Tuning a minibinder against a MarR family regulator

The surface this binder covers is a helical stretch near the C-terminus of a MarR family winged helix-turn-helix transcriptional regulator from Pseudomonadota. Proline, alanine, methionine, leucine and tyrosine give it a largely nonpolar middle, with arginines and glutamates around the edges. The binder is a helical miniprotein of 70 residues, so any residue numbered above 70 belongs to the target.

Target sequence: MARSTTRHRTAIRQPTGDQPGSGDPVGMATRPPAAVPEGAAALEGYDFAQQIGYLLRRAYQRHLAIFQRLSADPHLTSVQFVTLCALHDLGPGTQTDLIRATGIDQATIRGIIERLRRRGLLAALADAGDRRKVILSLTPAGRALLSAMIPSVRRITEETLGPLNPAERMAALYTLRRMIEAGGEG

Starting binder: FDPEEYLKDSDLTDEEKRLFRRLLSSEKMAGVDFDSEEGKAEVRHLLAIFKLYAAQQRRLGNFRGFEDVI

This is the structural model for those sequences.
Amino acid sequence: MARSTTRHRTAIRQPTGDQPGSGDPVGMATRPPAAVPEGAAALEGYDFAQQIGYLLRRAYQRHLAIFQRLSADPHLTSVQFVTLCALHDLGPGTQTDLIRATGIDQATIRGIIERLRRRGLLAALADAGDRRKVILSLTPAGRALLSAMIPSVRRITEETLGPLNPAERMAALYTLRRMIEAGGEG
Amino acid sequence: FDPEEYLKDSDLTDEEKRLFRRLLSSEKMAGVDFDSEEGKAEVRHLLAIFKLYAAQQRRLGNFRGFEDVI
């Protein structure tokens, strides 16, 4: 069962907007801590800060901040970089191929593709065999940008992993991969 | 210190054994006293995790991310 230390959660009373009467009652004796509020019992020791969802969000936010700070291209986001890498590894392919390879949802990947196309980093051409099918490929500029990014993304990875020792690094990568594969990605 | 003592009965491939030896020689392991009981326990723990990681990397077809470990 999750642990909760949530007397802190009664922070709803933090705003003490007692502005009309600035005087507090004089001589009020110090009272013992109040009994646990009824809402605190509903949490039954749950501590959100110990939960996997919170930890994943904070770790990912740390990675994004490091990426933004160290990226060789200040206009390239982490997910745009991943999209270019996937296209490099796949070779020419469709939007559906990129969704499958990256796990980025359809609405988001469509916007990424359009932004990368406008920068001249990828090209979109109708398939010769099926005109409704758009084939995406890296341009020479896209390949050059990926090459230029490599030194910085290695530093981004090292700083993201930070002071973790090799056992911790392997455990983190291993467990995250297992979690992703349980969802059918892999 | 002899890493073969830890590797001799493992089901790791020869390449995986080479990677584990690289790991033990890495700068991140430089502070470990391999002759101490604490260092020996650390190597056993590291090997246990490495076996799991290596099995996963075999399924993925390579060790492309290993430089991020060392």

All structures and effects described here are computed, and none has been confirmed by experiment.

At the start, the binder's third helix lays Leu46, Ile49, Phe50 and Tyr53 against the target's Met170, then runs past Tyr174 and Arg177 to Glu181. Its fourth helix reaches Thr157, Pro166 and Arg169. Each variant makes one substitution in the incumbent, the best design so far, and is compared with it.

L52V, in the third helix, is predicted to weaken binding. The original leucine rests against the target's Tyr174, while the valine variant cannot be placed on the target with confidence. A shorter, beta-branched side chain may miss the ring or suit the helix less well. The starting design remains the incumbent.

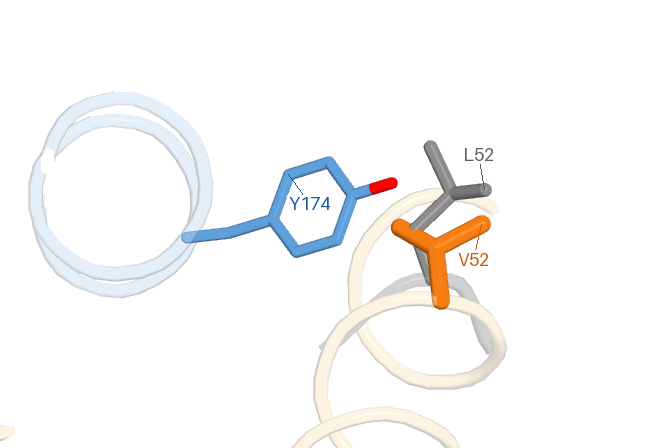
L52V beside the target's Tyr174, with the old side chain in gray, the new one in orange and target residues in blue. Only one of the repeated predictions is pictured each time, with dashes for its possible hydrogen bonds; only those that persist from model to model count as bonds in the text.

D68Y, in the fourth helix, is predicted to improve binding. Like the aspartate, the tyrosine touches the target's Thr157 and makes a backbone hydrogen bond to Arg169, but it also reaches Arg154. The binder's Glu67 gains a salt bridge to that arginine and Tyr53 picks up Tyr174, although Leu23 loses Met170. The broad ring probably helps seat this end of the binder. Tyr68 is carried forward.

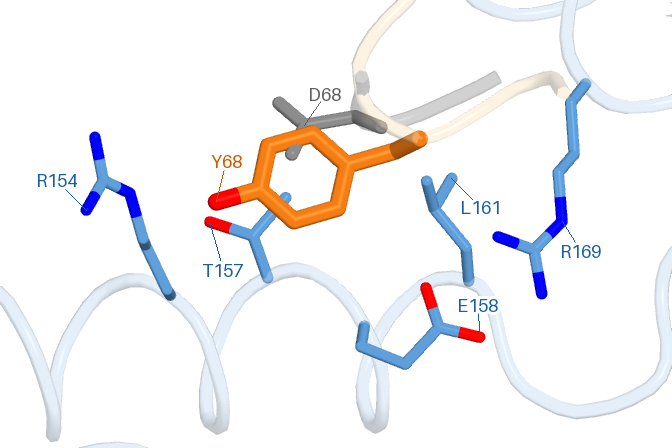
D68Y with the target's Arg154, Thr157, Glu158, Leu161 and Arg169.

With L46E, binding is predicted to weaken sharply. Leu46, in the third helix, sits against the target's Pro166, Ala167 and Met170, and the glutamate variant has no reliable bound arrangement. The likely problem is the cost of burying a charge on a nonpolar patch.

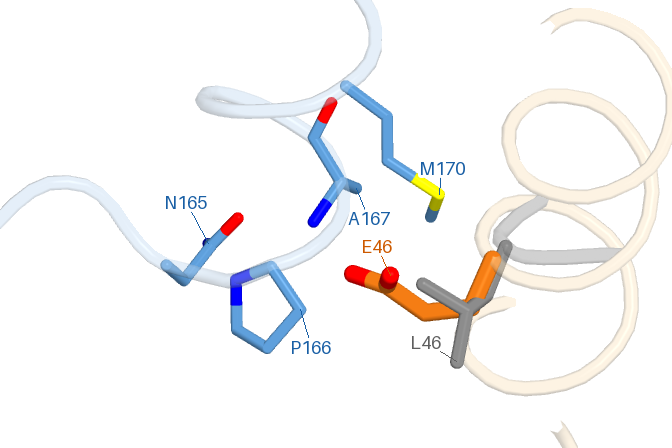
L46E, overlaid on the earlier design's pose, near the target's Asn165, Pro166, Ala167 and Met170.

L52K is predicted to strengthen binding. Lysine lies against the target's Tyr174 just as leucine did, so the contacts alone do not explain the gain. Its long chain may preserve packing that valine could not, while offering a charged tip to the ring or to water. Lys52 joins Tyr68 in the incumbent.

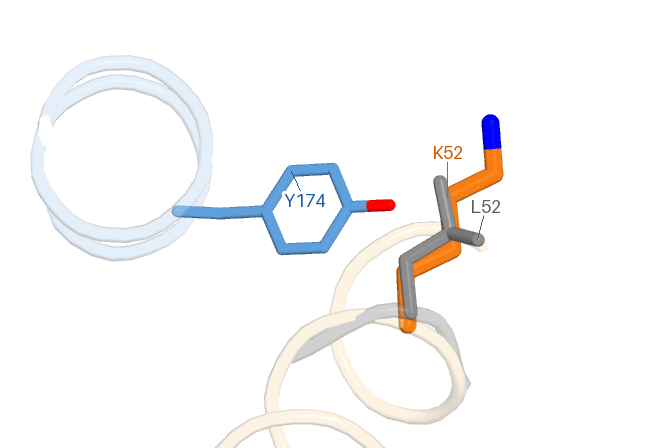
L52K next to the target's Tyr174.

The substitution V69I, in the fourth helix, is predicted to improve binding. Isoleucine keeps valine's contacts with the target's Pro166 and Met170 and adds Arg169, suggesting that the extra carbon fills available space. The binder's Lys28 loses its salt bridge to Glu158, yet the variant comes out ahead. The incumbent now carries Lys52, Tyr68 and Ile69.

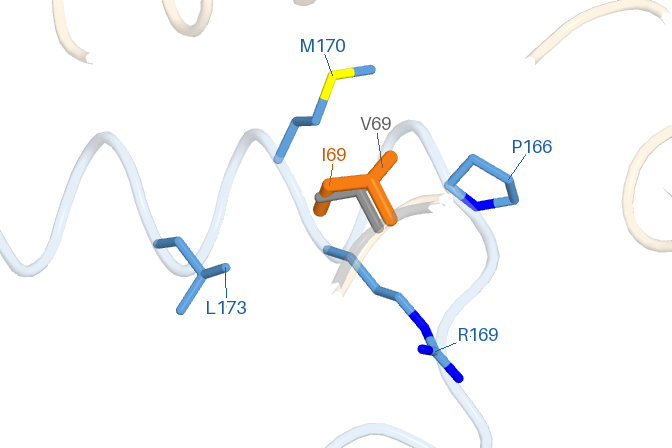
V69I among the target's Pro166, Arg169, Met170 and Leu173.

L46T is predicted to impair binding. Of leucine's partners on the target, threonine keeps Ala167 and gives up Pro166 and Met170. It seems too small and polar to cover the patch. The binder's Leu23 regains Met170 and the Lys28 salt bridge returns, but leucine is still preferred.

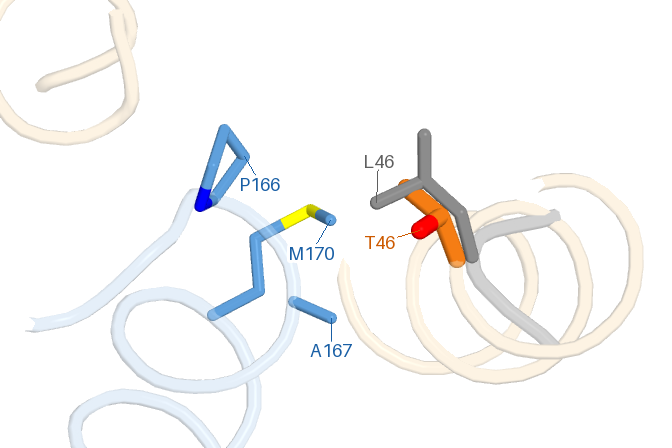
L46T facing the target's Pro166, Ala167 and Met170.

L46Y is predicted to weaken binding considerably. Despite its size, tyrosine also touches only the target's Ala167. The binder's Tyr53 loses Tyr174, while Leu23 recovers Met170. Bulk is apparently no substitute for fit, and a rigid ring may be unable to settle where leucine does.

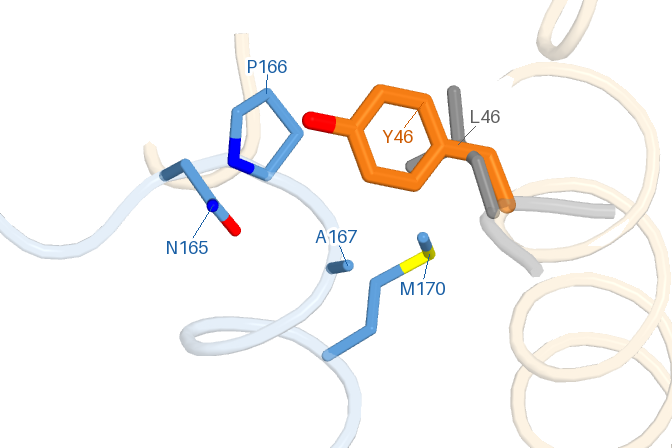
L46Y with the target's Asn165, Pro166, Ala167 and Met170.

For Y68T, the prediction is greatly impaired binding. Threonine retains the contact with the target's Thr157 and the backbone hydrogen bond to Arg169. However, the binder's Glu67 loses its salt bridge to Arg154 and Tyr53 loses Tyr174, even as Lys28 regains Glu158. Both lost interactions arrived with Tyr68, which suggests that the ring supports them.

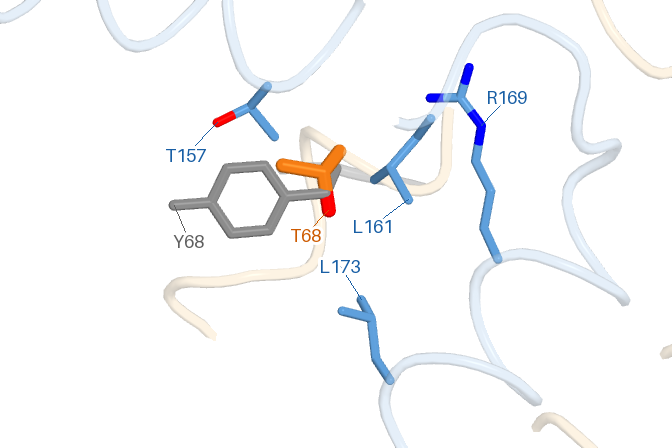
Y68T near the target's Thr157, Leu161, Arg169 and Leu173.

E67Q, in the fourth helix, is predicted to weaken binding. Glutamate both leans on the target's Arg154 and forms a salt bridge with it, whereas glutamine makes no lasting contact with the target. Since the two are nearly the same shape, charge is probably what matters. The Lys28 salt bridge reappears, but the incumbent stands.

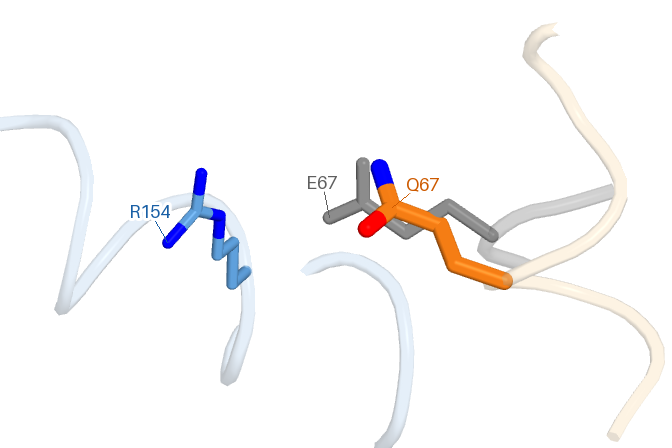
E67Q beside the target's Arg154.

E67L is predicted to impair binding severely. Leucine also fails to hold the target's Arg154, and the disturbance spreads along the binder: Tyr68 loses its backbone hydrogen bond to Arg169, and Ile69 comes off Pro166. Lys28 again pairs with Glu158. A loosened fourth helix could explain why this costs more than glutamine.

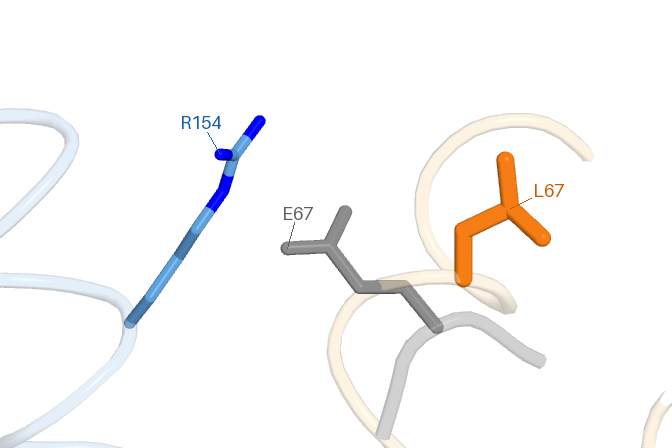
E67L beside the target's Arg154.

Q56F, in the third helix, is predicted to weaken binding greatly. Glutamine fits against the target's Tyr174 and Arg177 and hydrogen bonds to the Tyr174 backbone. With phenylalanine, the binder's placement becomes uncertain. The ring cannot make that bond and may also crowd the site.

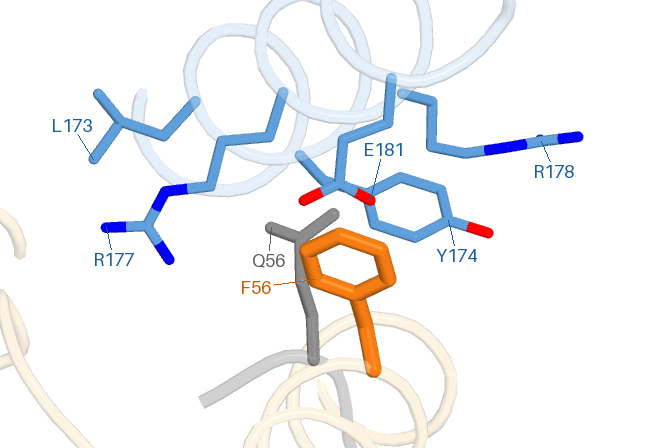
Q56F with the target's Leu173, Tyr174, Arg177, Arg178 and Glu181.

Y68D, which restores the starting residue, is predicted to impair binding heavily. Aspartate keeps the Thr157 contact and the backbone bond to Arg169, but as with threonine, the binder's Glu67 loses its bridge to Arg154 and Tyr53 loses Tyr174. Leu23 returns to Met170, Lys28 pairs with Glu158, and the binder's Arg64 pairs with the target's Asp89. These additions do not make up the difference, reinforcing the case for a large ring here.

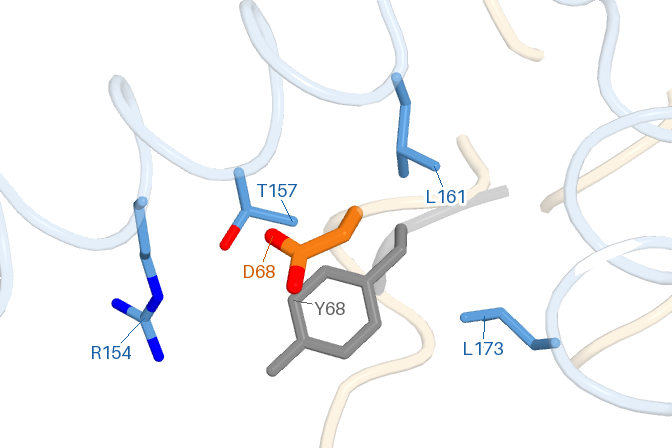
Y68D among the target's Arg154, Thr157, Leu161 and Leu173.

With I69N, binding is predicted to weaken by a wide margin. Asparagine leaves the target's Pro166, Arg169 and Met170 and touches Leu173 instead. The fourth helix appears to shift: Ile70 moves onto Met170, Tyr68 trades its backbone bond to Arg169 for a hydrogen bond to Thr157, and Glu67 loses its salt bridge. A polar amide is probably a poor anchor on this mostly nonpolar spot.

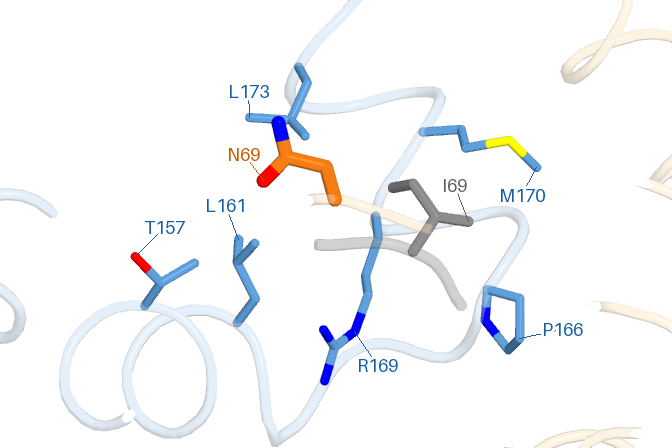
I69N with the target's Thr157, Leu161, Pro166, Arg169, Met170 and Leu173.

G65F, also in the fourth helix, is predicted to impair binding substantially. Neither residue makes a persistent contact with the target, and the only change is the return of the Lys28 salt bridge, so the contacts leave this result unexplained. Glycine may permit a backbone shape or tight internal packing that phenylalanine cannot.

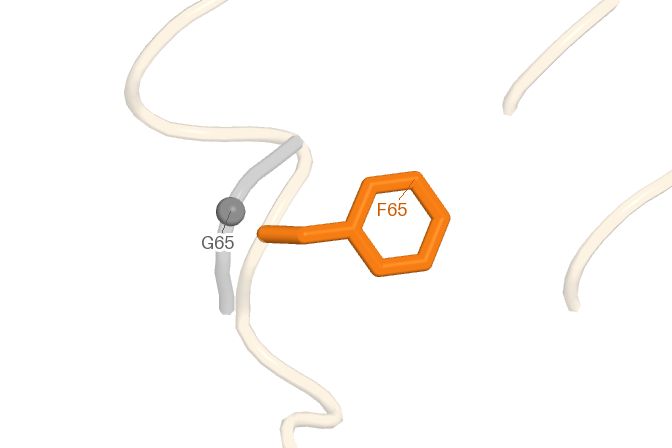
G65F, with no target residue close enough to be drawn.

R59Q, in the third helix, is predicted to weaken binding. Arginine forms a salt bridge with the target's Glu181, while the shorter, neutral glutamine finds no stable partner. The binder's Tyr53 also slips off Leu173 and Tyr174, though Leu23 and Lys28 regain their old partners. The charge pair may help pin this end of the helix.

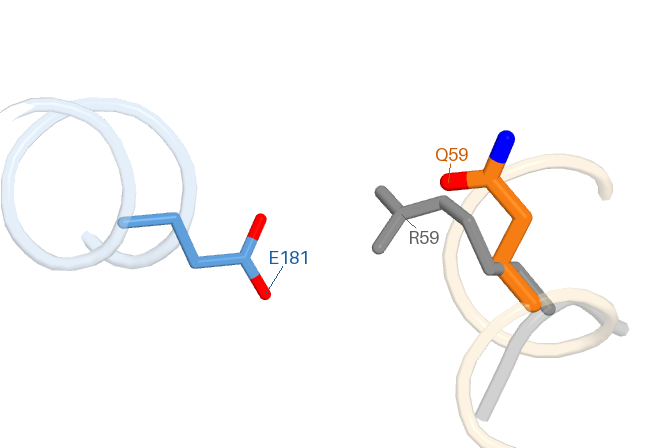
R59Q near the target's Glu181.

I69L is predicted to impair binding markedly. Leucine still meets the target's Arg169 and Met170 but misses Pro166, and the binder's Tyr68 loses its backbone hydrogen bond, while Lys28 recovers Glu158. Leucine and isoleucine are isomers, so shape is the likely cause. Valine and isoleucine both branch at the beta carbon, and both reach the proline.

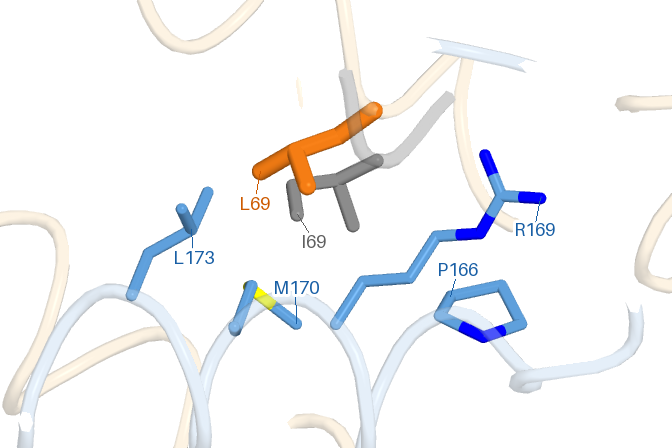
I69L among the target's Pro166, Arg169, Met170 and Leu173.

Q56S is predicted to weaken binding strongly. Serine still touches the target's Tyr174 but loses both the hydrogen bond to its backbone and the contact with Arg177. The binder's Tyr53 lets go of Leu173 and Tyr174, and renewed contacts from Leu23 and Lys28 do not compensate. Taken with the phenylalanine result, this suggests a need for both glutamine's reach and its polar tip.

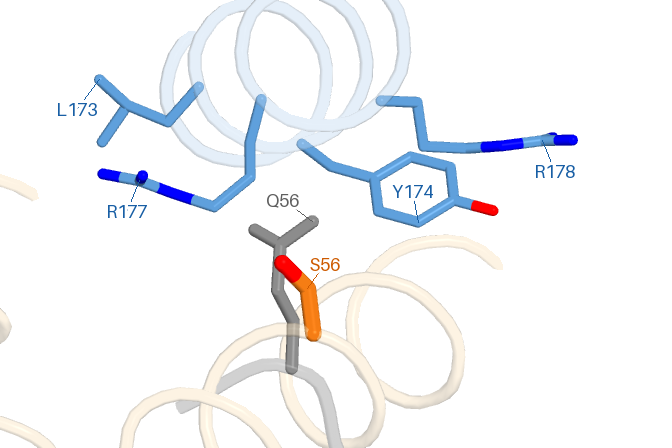
Q56S with the target's Leu173, Tyr174, Arg177 and Arg178.

The best design overall combines D68Y, L52K and V69I. It is predicted to bind far better than the starting design, and its modelled interface is a confident one.

Final binder: FDPEEYLKDSDLTDEEKRLFRRLLSSEKMAGVDFDSEEGKAEVRHLLAIFKKYAAQQRRLGNFRGFEYII

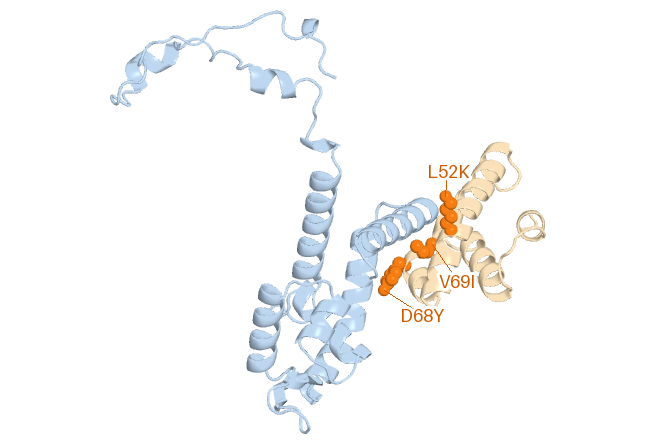
The final complex, with the target in pale blue, the binder in pale orange and side chains that differ from the start as orange spheres.

Against this target, the predictions favor a closely fitted nonpolar cover over Pro166 and Met170, with leucine at binder position 46 and isoleucine at 69. Ile49, Phe50 and Tyr53 complete that cover, though they were not varied. Along the target's Tyr174, the preference is for a long lysine at 52 and a hydrogen-bonding glutamine at 56. At the edges, it is for tyrosine at 68 over Thr157, a negative Glu67 facing Arg154, and a positive Arg59 facing Glu181.

The predictions argue against polar or charged residues at 46 and 69, rings at 46 and 56, short side chains at 52, 56 and 68, neutral replacements at 59 and 67, and bulk in place of Gly65. Nor do they reward every salt bridge: the one from the binder's Lys28 to Glu158 returns in many poorer variants and is absent from the best design.